The target is a thioredoxin domain-containing protein from Metakinetoplastina, possibly a single domain of it. The binding site is largely helical, bordered by loops, and the binder is a 124-residue nanobody.

Target sequence: MSGLKRFFPYTTSFLKGSATDITLPTLAGKTFFFYFSASWCPPCRGFTPQLVEFYQAHAEAKNFEVMLISWDESAEDFREYYAKMPWLALPFEDRKGMEFLKTGFKVESIPTLIGVNADTGKIITTGARSSVVKDPEGKGFPWPDAPEKL

Starting nanobody: EVQLVESGGGLVQPGGSLRLSCAASGFTFSDYIMGWFRQAPGQEREFVALISWTSDFTDYSDSAKGRFTISRDNAKNTVYLQMNSLKPEDTGVYFCAALKPYIEDGWFIPETYWGQGTQVTVSS

Modelled complex:
């Protein structure tokens, strides 16, 4: 049983690039990151390339995955923005899933990067956005921290 | 004690309309995402509509989009589903849901409360 199910009670498949059939069991054993972001957000546009570099350098060796949780307001904006990313995404049409996660994590600003254990669902870090910037070699990965107020 | 009480169901002809209501008590209504789900006999409960606590975000299933409208009145602690252009395949028990996922001790808790349901039957 995937510990990620608690985050996705209503969604059964996810995107990765052009693939539309990614499912939660494929994420077993991983550190999993929720990336709350939007194309209209200037800090997000600055951070996304840094996260892409970190992902490309470390995702395989450190066994982690990222999922975009988009706050974009149109499918077209989502598609153009997501095209720059190599990781998973919550389907844009799944607006109920986005709202559920935003509410549960109390995400009030973006970019926000939250890491969890995919097998247990335990939250590891709520400060991964700054950790990626400050620790580009991932020496402290997965950066366990005291939960920040979200 | 949390209570969600649905009303407004009934028998209606194809093409007709119904307005469902769900009265909530026992919690701070304005803190909760509200939704409607339905279950036809022999089938799994399925999503119909969802509305955020400030009403600035709504979502609908493909079958409801363009025909159903969810709304809420935080002063009356009530969520509504206006159902237009009803079809026989809309027949089922409609459940109100209140959702407040939260974090406790480093765990994401997907808190959800359910009403008892109201029957909607679309038949000629």
């Amino acid at each position: 049983m995937s510990g990620l199910k608690r985050f996705f009670p209503y969604t059964t498949s996810f995107l990765k690039g052009s693939a539309t059939d990614i499912t939660l069991p494929t994420l077993a054993g991983k550190t999993f990151f929720f990336y709350f972001s939007a194309s209209w957000c200037p800090p997000c546009r600055g951070f996304t390339p840094q996260l892409v570099e970190f992902y490309q350098a470390h995702a395989e060796a450190k066994n982690f995955e990222v999922m975009l949780i988009s706050w974009d307001e149109s499918a077209e904006d989502f598609r153009e923005y997501y095209a720059k990313m190599p990781w998973l995404a919550l389907p844009f049409e799944d607006r109920k899933g986005m709202e559920f996660l935003k509410t549960g994590f109390k995400v009030e600003s973006i970019p926000t990067l939250i890491g969890v254990n995919a097998d247990t669902g335990k939250i590891i870090t709520t400060g991964a956005r700054s950790s990626v910037v400050k620790d580009p070699e991932g020496k402290g990965f997965p950066w366990p921290d005291a939960p920040e107020k979200l | 004690e949390v209570q969600l009480v649905e009303s407004g169901g009934g028998l209606v002809q194809p093409g007709g309309s119904l307005r469902l209501s769900c009265a909530a008590s026992g919690f701070t209504f304005s803190d909760y995402i509200m939704g409607w789900f339905r279950q036809a006999p022999g089938q799994e409960r399925e999503f119909v509509a969802l509305i955020s606590w400030t009403s600035d975000f709504t979502d609908y299933s493909d079958s409801a989009k363009g025909r159903f409208t969810i709304s809420r009145d935080n002063a009356k602690n009530t969520v509504y589903l206006q159902m237009n252009s009803l079809k026989p395949e809309d027949t089922g028990v409609y459940f109100c849901a209140a959702l407040k996922p939260y974090i406790e001790d480093g765990w994401f808790i997907p808190e959800t409360y359910w009403g008892q349901g109201t029957q909607v039957t679309v038949s000629s």

Numbering runs sequentially along each chain and follows no antibody scheme. All structures here are predicted, and every verdict on binding is computed from them, not measured. Each trial mutates the working design, the best nanobody so far.

The first trial is L50Y/F108N. In CDR2, L50 touches target K96, while F108 in CDR3 sits among target R6, F7, F100, G104 and F105. The predicted affinity conferred by the pair trails far behind that of the starting design, which is retained. No reliable binding pose emerges. A small polar amide probably suits this phenylalanine-rich patch poorly, although L50Y may share the blame.

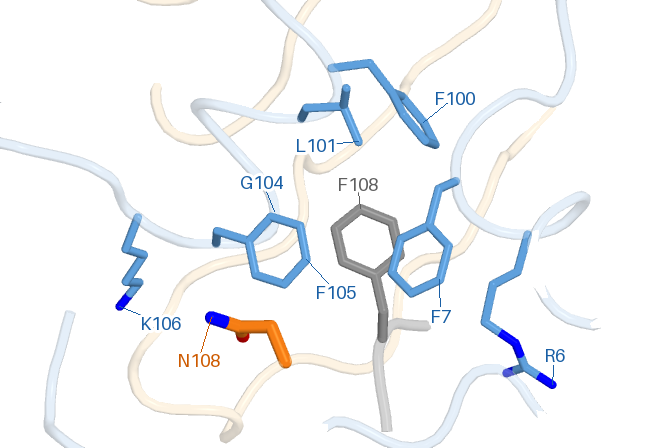
F108N, overlaid on the earlier pose, with the old side chain gray, the new one orange and target residues, including R6, F7, F100 and F105, blue. The close-ups each come from a single predicted structure, whose polar contacts are dashed; only those that persist from model to model count as bonds in the text.

Next comes I33A/W107E. I33 in CDR1 contacts target E99 and T103, and W107 in CDR3 lies against target R6, T120, G121 and K122. Introduced into the binder, these mutations give a computed affinity that is roughly conserved, and they are not adopted. A33 reaches only target E99, while E107 forms salt bridges with target R6 and K122. Charge pairing may compensate for the lost packing.

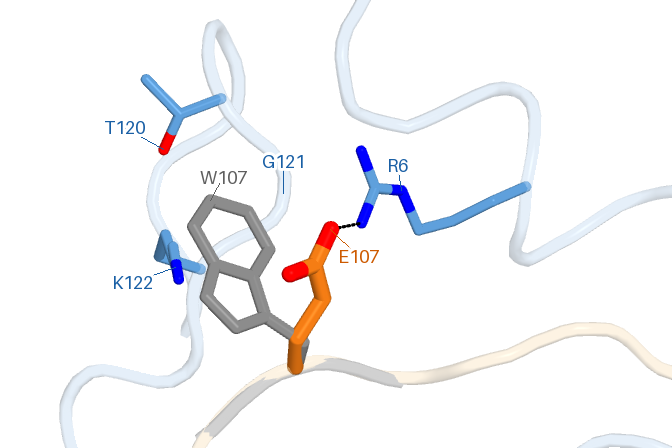
W107E beside target R6, T120, G121 and K122.

The third trial, L50I/G106S, alters the leucine on target K96 and a CDR3 glycine that shares a backbone hydrogen bond with target I123. The target is expected to find this variant an essentially unchanged partner, so the working design stands. Both contacts survive. S106 also touches target K122 and hydrogen-bonds to the backbone of target P147, suggesting room for a side chain here, though the added contacts bring no evident net gain.

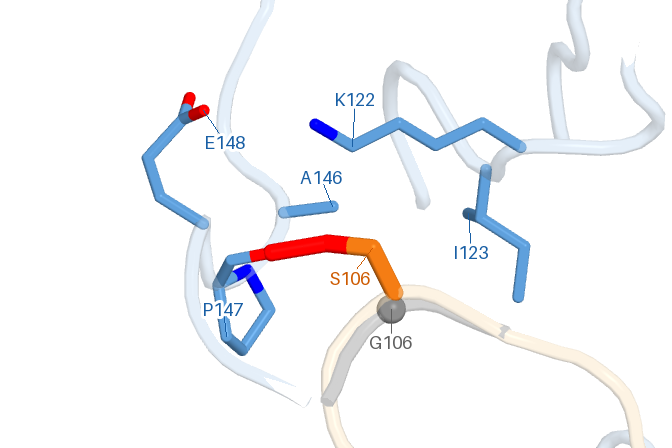
G106S near target K122, I123, A146 and P147.

I103V/P110V changes two CDR3 residues: I103 rests on target F105 and I123, and P110 on target R6 and F100. Once the mutations are made, the binder is predicted to grip the target more tightly, and it becomes the working design. V103 keeps both partners, V110 keeps only target F100, and binder W53 now meets target T103. The valines may let the loop settle more comfortably, but the contacts do not clearly explain the gain.

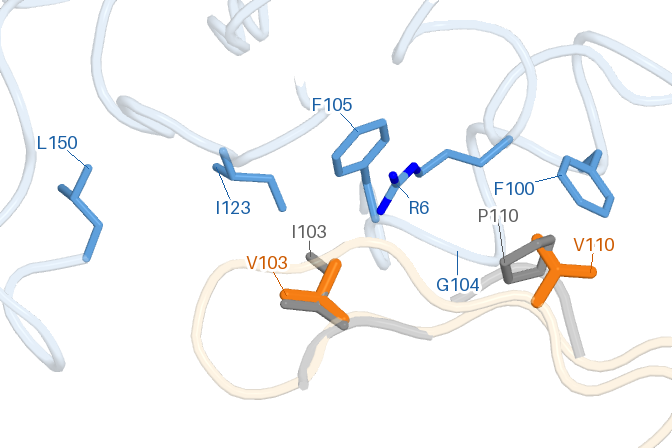
I103V/P110V with target R6, F100, F105 and I123.

In the fifth trial, W53N/F108I replaces the CDR2 tryptophan on target T103 and the phenylalanine in the target's aromatic patch. Placed in the working design, the pair shifts modelled binding very unfavorably and is discarded. The variant cannot be positioned on the target with confidence. Isoleucine is hydrophobic, so position 108 may also need the shape of a flat ring, though the effect of W53N cannot be separated out.

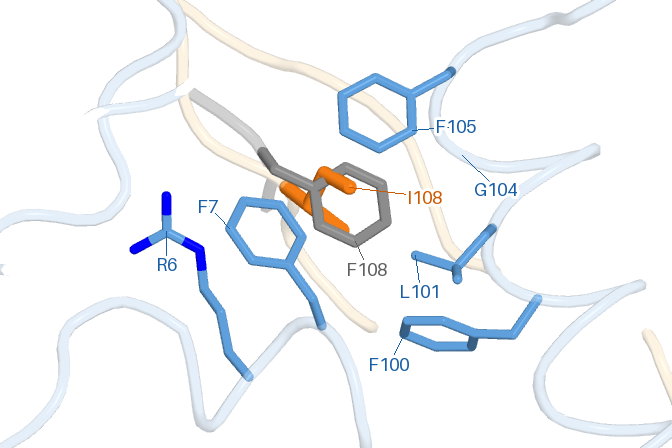
F108I, overlaid on the earlier pose, among target R6, F7, F100 and F105.

L99I acts alone on a CDR3 residue that only grazes target Y10 and F100. The computed call is far better, and the mutation is carried forward. I99 now packs against target F100. Leucine and isoleucine are the same size, so the likely cause is shape: branching nearer the backbone seems to put hydrophobic bulk where the target's ring can meet it.

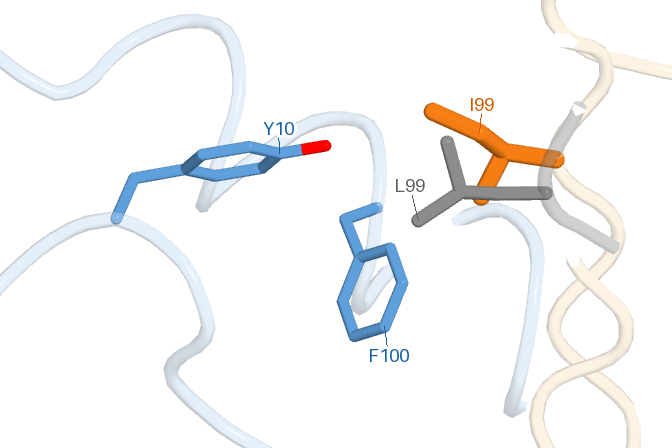
L99I next to target Y10 and F100.

The seventh trial, W107D, replaces a ring that now contacts target T120, G121 and K122. The predicted affinity about equals that of the working design, which keeps its tryptophan. D107 touches only target K122, forming a salt bridge with it. As with glutamate earlier, an acid appears able to stand in for broad packing at this basic edge of the site.

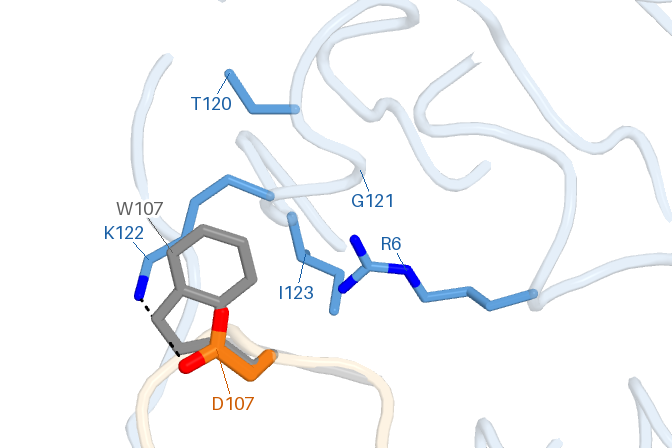
W107D with target R6, T120, G121 and K122.

F57L/Y102R follows. F57 in CDR2 spans target R95, K96 and E99, whereas Y102 in CDR3 merely brushes target G104. Together the mutations give a modelled affinity that is severely compromised, and neither is kept. L57 loses target E99, and R102 remains marginal. Binder F47 and L50 leave target K96, although binder D59 gains a salt bridge to it. The interface appears to rearrange at a cost, which either mutation could cause.

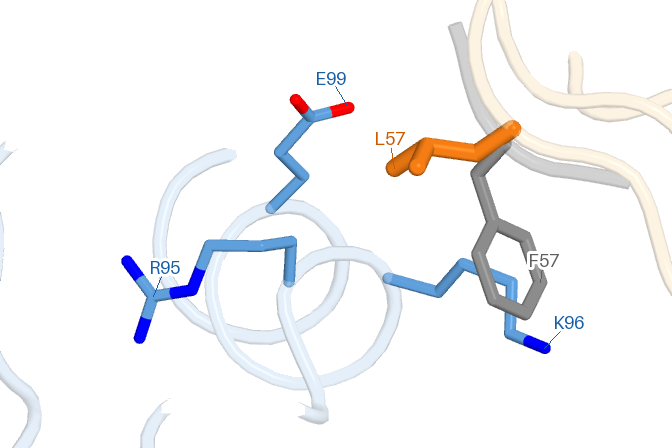
F57L near target R95, K96 and E99, with the old binder overlaid on the new pose.

The ninth trial is P101L, at a CDR3 proline lying against target F100, T103 and G104. With leucine engineered in, the target is expected to find the binder a much looser partner, so proline stays. L101 touches the same residues, but binder V103 loses target F105 and binder F108 loses target R6. The compact, rigid proline probably holds the loop in a shape that seats its neighbors.

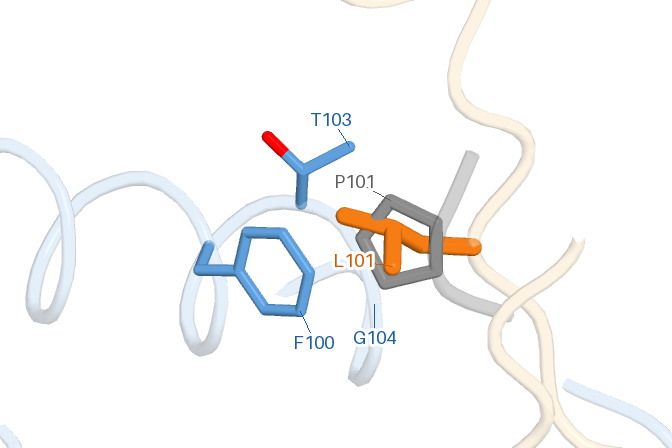
P101L against target F100, T103 and G104.

S52T/F108V pairs a change at the CDR2 serine touching target E99 with another at the ring contacting target R6, F7, F100, G104 and F105. The resulting binder is predicted to grip far more loosely than the working design and is set aside. There is no dependable pose to inspect. Valine is plausibly too short to fill the ring's place, though S52T may contribute.

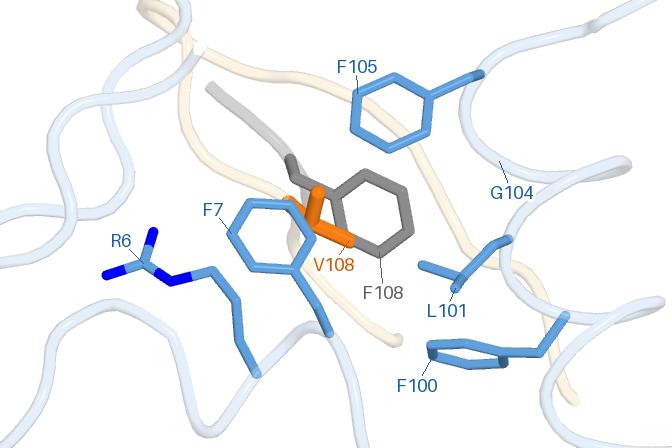
F108V, overlaid on the earlier pose, among target R6, F7, F100 and F105.

The eleventh trial, I33Y/F108L, changes that same ring along with the isoleucine on target T103. The pair shifts computed binding unfavorably and is not retained. Y33 hydrogen-bonds to target E99 and T103, while L108 keeps target F7, G104 and F105 but loses R6 and F100. Leucine may be a partial substitute for phenylalanine, or the bulky tyrosine may disturb nearby packing, since binder P101 and V110 also lose contacts.

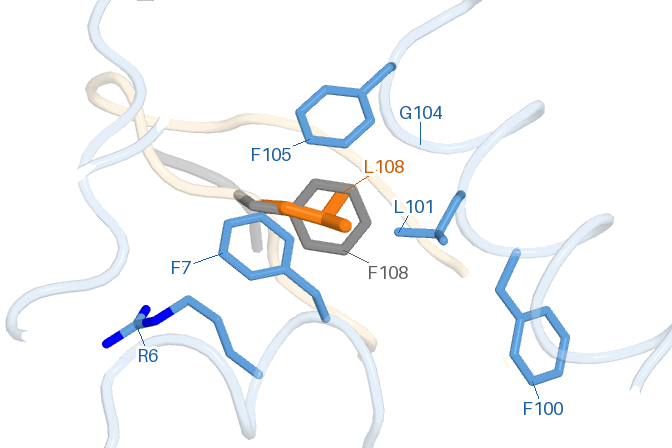
F108L with target R6, F7, F100, G104 and F105.

In T54S/G106V, the CDR2 threonine has no consistent target contact, and the glycine offers only its backbone hydrogen bond to target I123. The predicted call is better, and both mutations enter the working design. V106 preserves that bond and nestles against target K122, A146 and P147, while binder V103 gains a backbone hydrogen bond to target G104. Because S54 still has no steady partner, valine packing is the likelier explanation, though it is not tested alone.

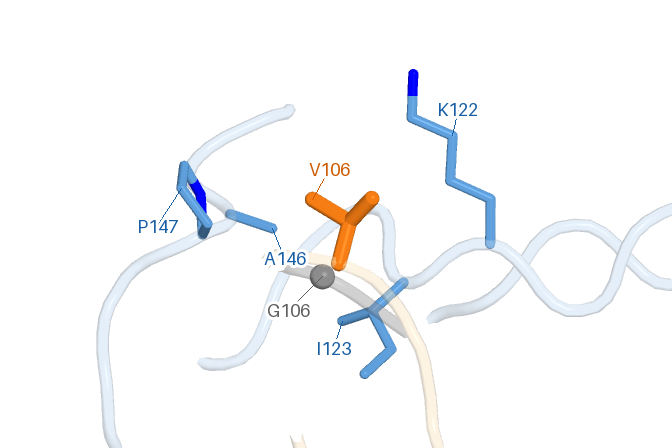
G106V among target K122, I123, A146 and P147.

The thirteenth trial is I33L/Y102P. I33 leans on target T103, and Y102 makes only glancing contact with target G104. The modelled affinity falls far short of that of the working design, which is left as it is. No trustworthy pose is found. Proline removes a backbone NH and restricts the chain, so it could distort CDR3 even from a peripheral position, but leucine at 33 could also fit badly.

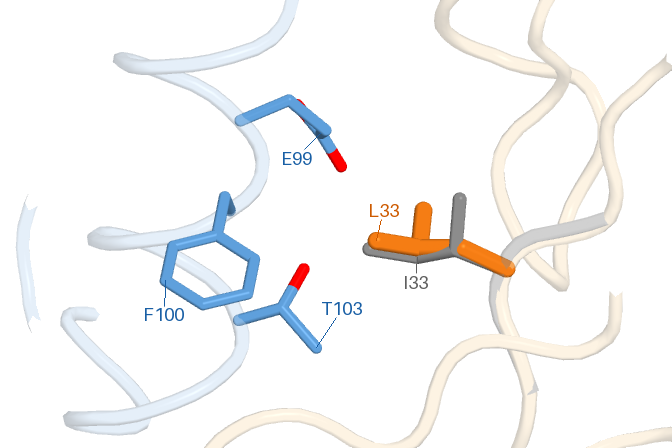
I33L, overlaid on the earlier pose, near target E99, F100 and T103.

S52N/W53S alters adjacent CDR2 residues. S52 touches target E99, while W53 by now has no stable target contact. Introduced together, the mutations give an improved predicted affinity and are kept. N52 hydrogen-bonds to target E99, S53 remains without a steady partner, and binder D56 no longer sits close to that glutamate. A new polar bond and less repulsion between acids may both help, although the mutations' separate shares are unknown.

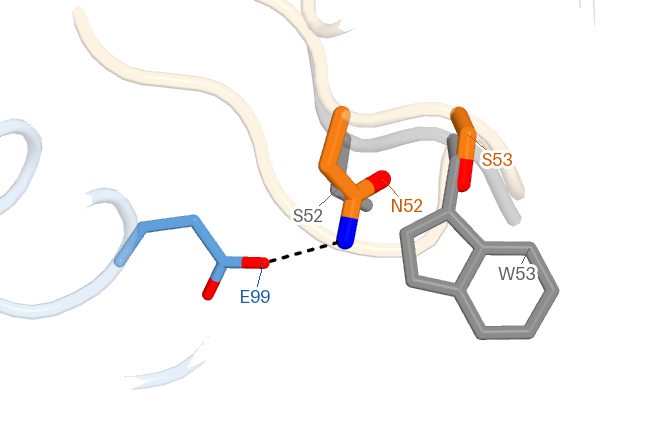
S52N/W53S beside target E99.

The fifteenth trial is F57Y/D105W. F57 covers target R95, K96 and E99, and D105 in CDR3 lightly touches target P147 and L150. The target is expected to find this variant a far looser partner, and it is rejected. Y57 retains the packing and adds hydrogen bonds to the backbone of target R95 and K96, while W105 contacts target E148 and K149. These contacts do not explain the loss.

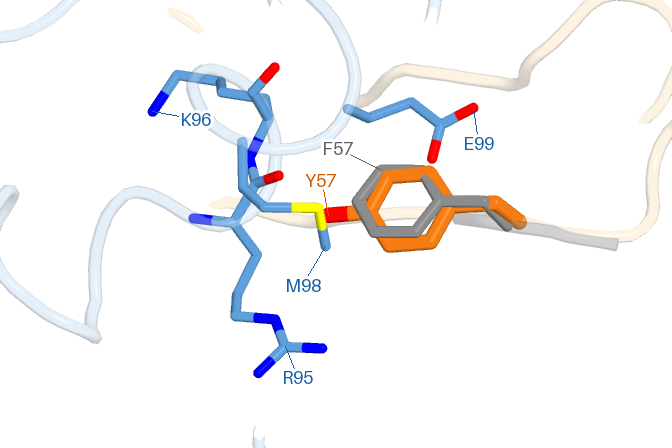
F57Y with target R95, K96, M98 and E99.

The best design overall carries S52N/W53S/T54S/L99I/I103V/G106V/P110V. It is predicted to bind far better than the starting nanobody, and its interface is modelled with confidence.

Final nanobody: EVQLVESGGGLVQPGGSLRLSCAASGFTFSDYIMGWFRQAPGQEREFVALINSSSDFTDYSDSAKGRFTISRDNAKNTVYLQMNSLKPEDTGVYFCAAIKPYVEDVWFIVETYWGQGTQVTVSS

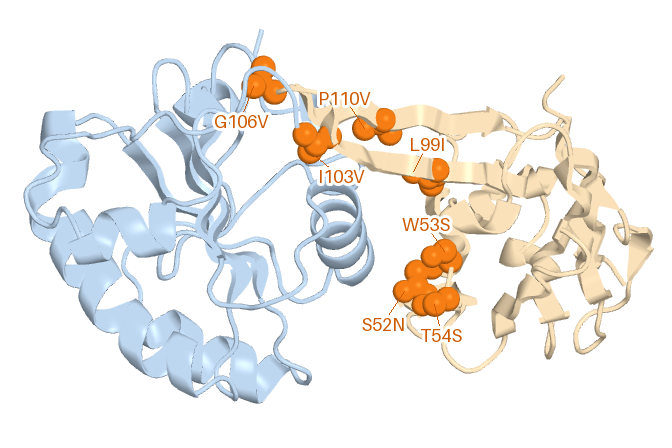
The final complex, with the target pale blue, the binder pale orange and the side chains that differ from the start as orange spheres.

Against this target, the predictions favor a hydrophobic CDR3 fitted closely to target F7, F100, G104, F105 and I123. In the binder, that means phenylalanine at 108, proline at 101 and isoleucine at 99, the last two supported by single mutations. Valines at 103, 106 and 110 are favored on the evidence of paired mutations, with the backbones of 103 and 106 bonding to target G104 and I123. Binder position 107 is more permissive, accepting tryptophan or an acid beside target K122.

In CDR2, the favored arrangement keeps F57 across target R95, K96 and E99, keeps D59 bonded to the backbone of target K96, and offers target E99 a neutral hydrogen-bonding partner such as N52, with no acid close by. The predictions argue against leucine at binder position 101 and, less cleanly because the mutations come in pairs, against smaller side chains at 108 or replacing F57 or Y102. Throughout, they appear to reward fit more than added contacts alone.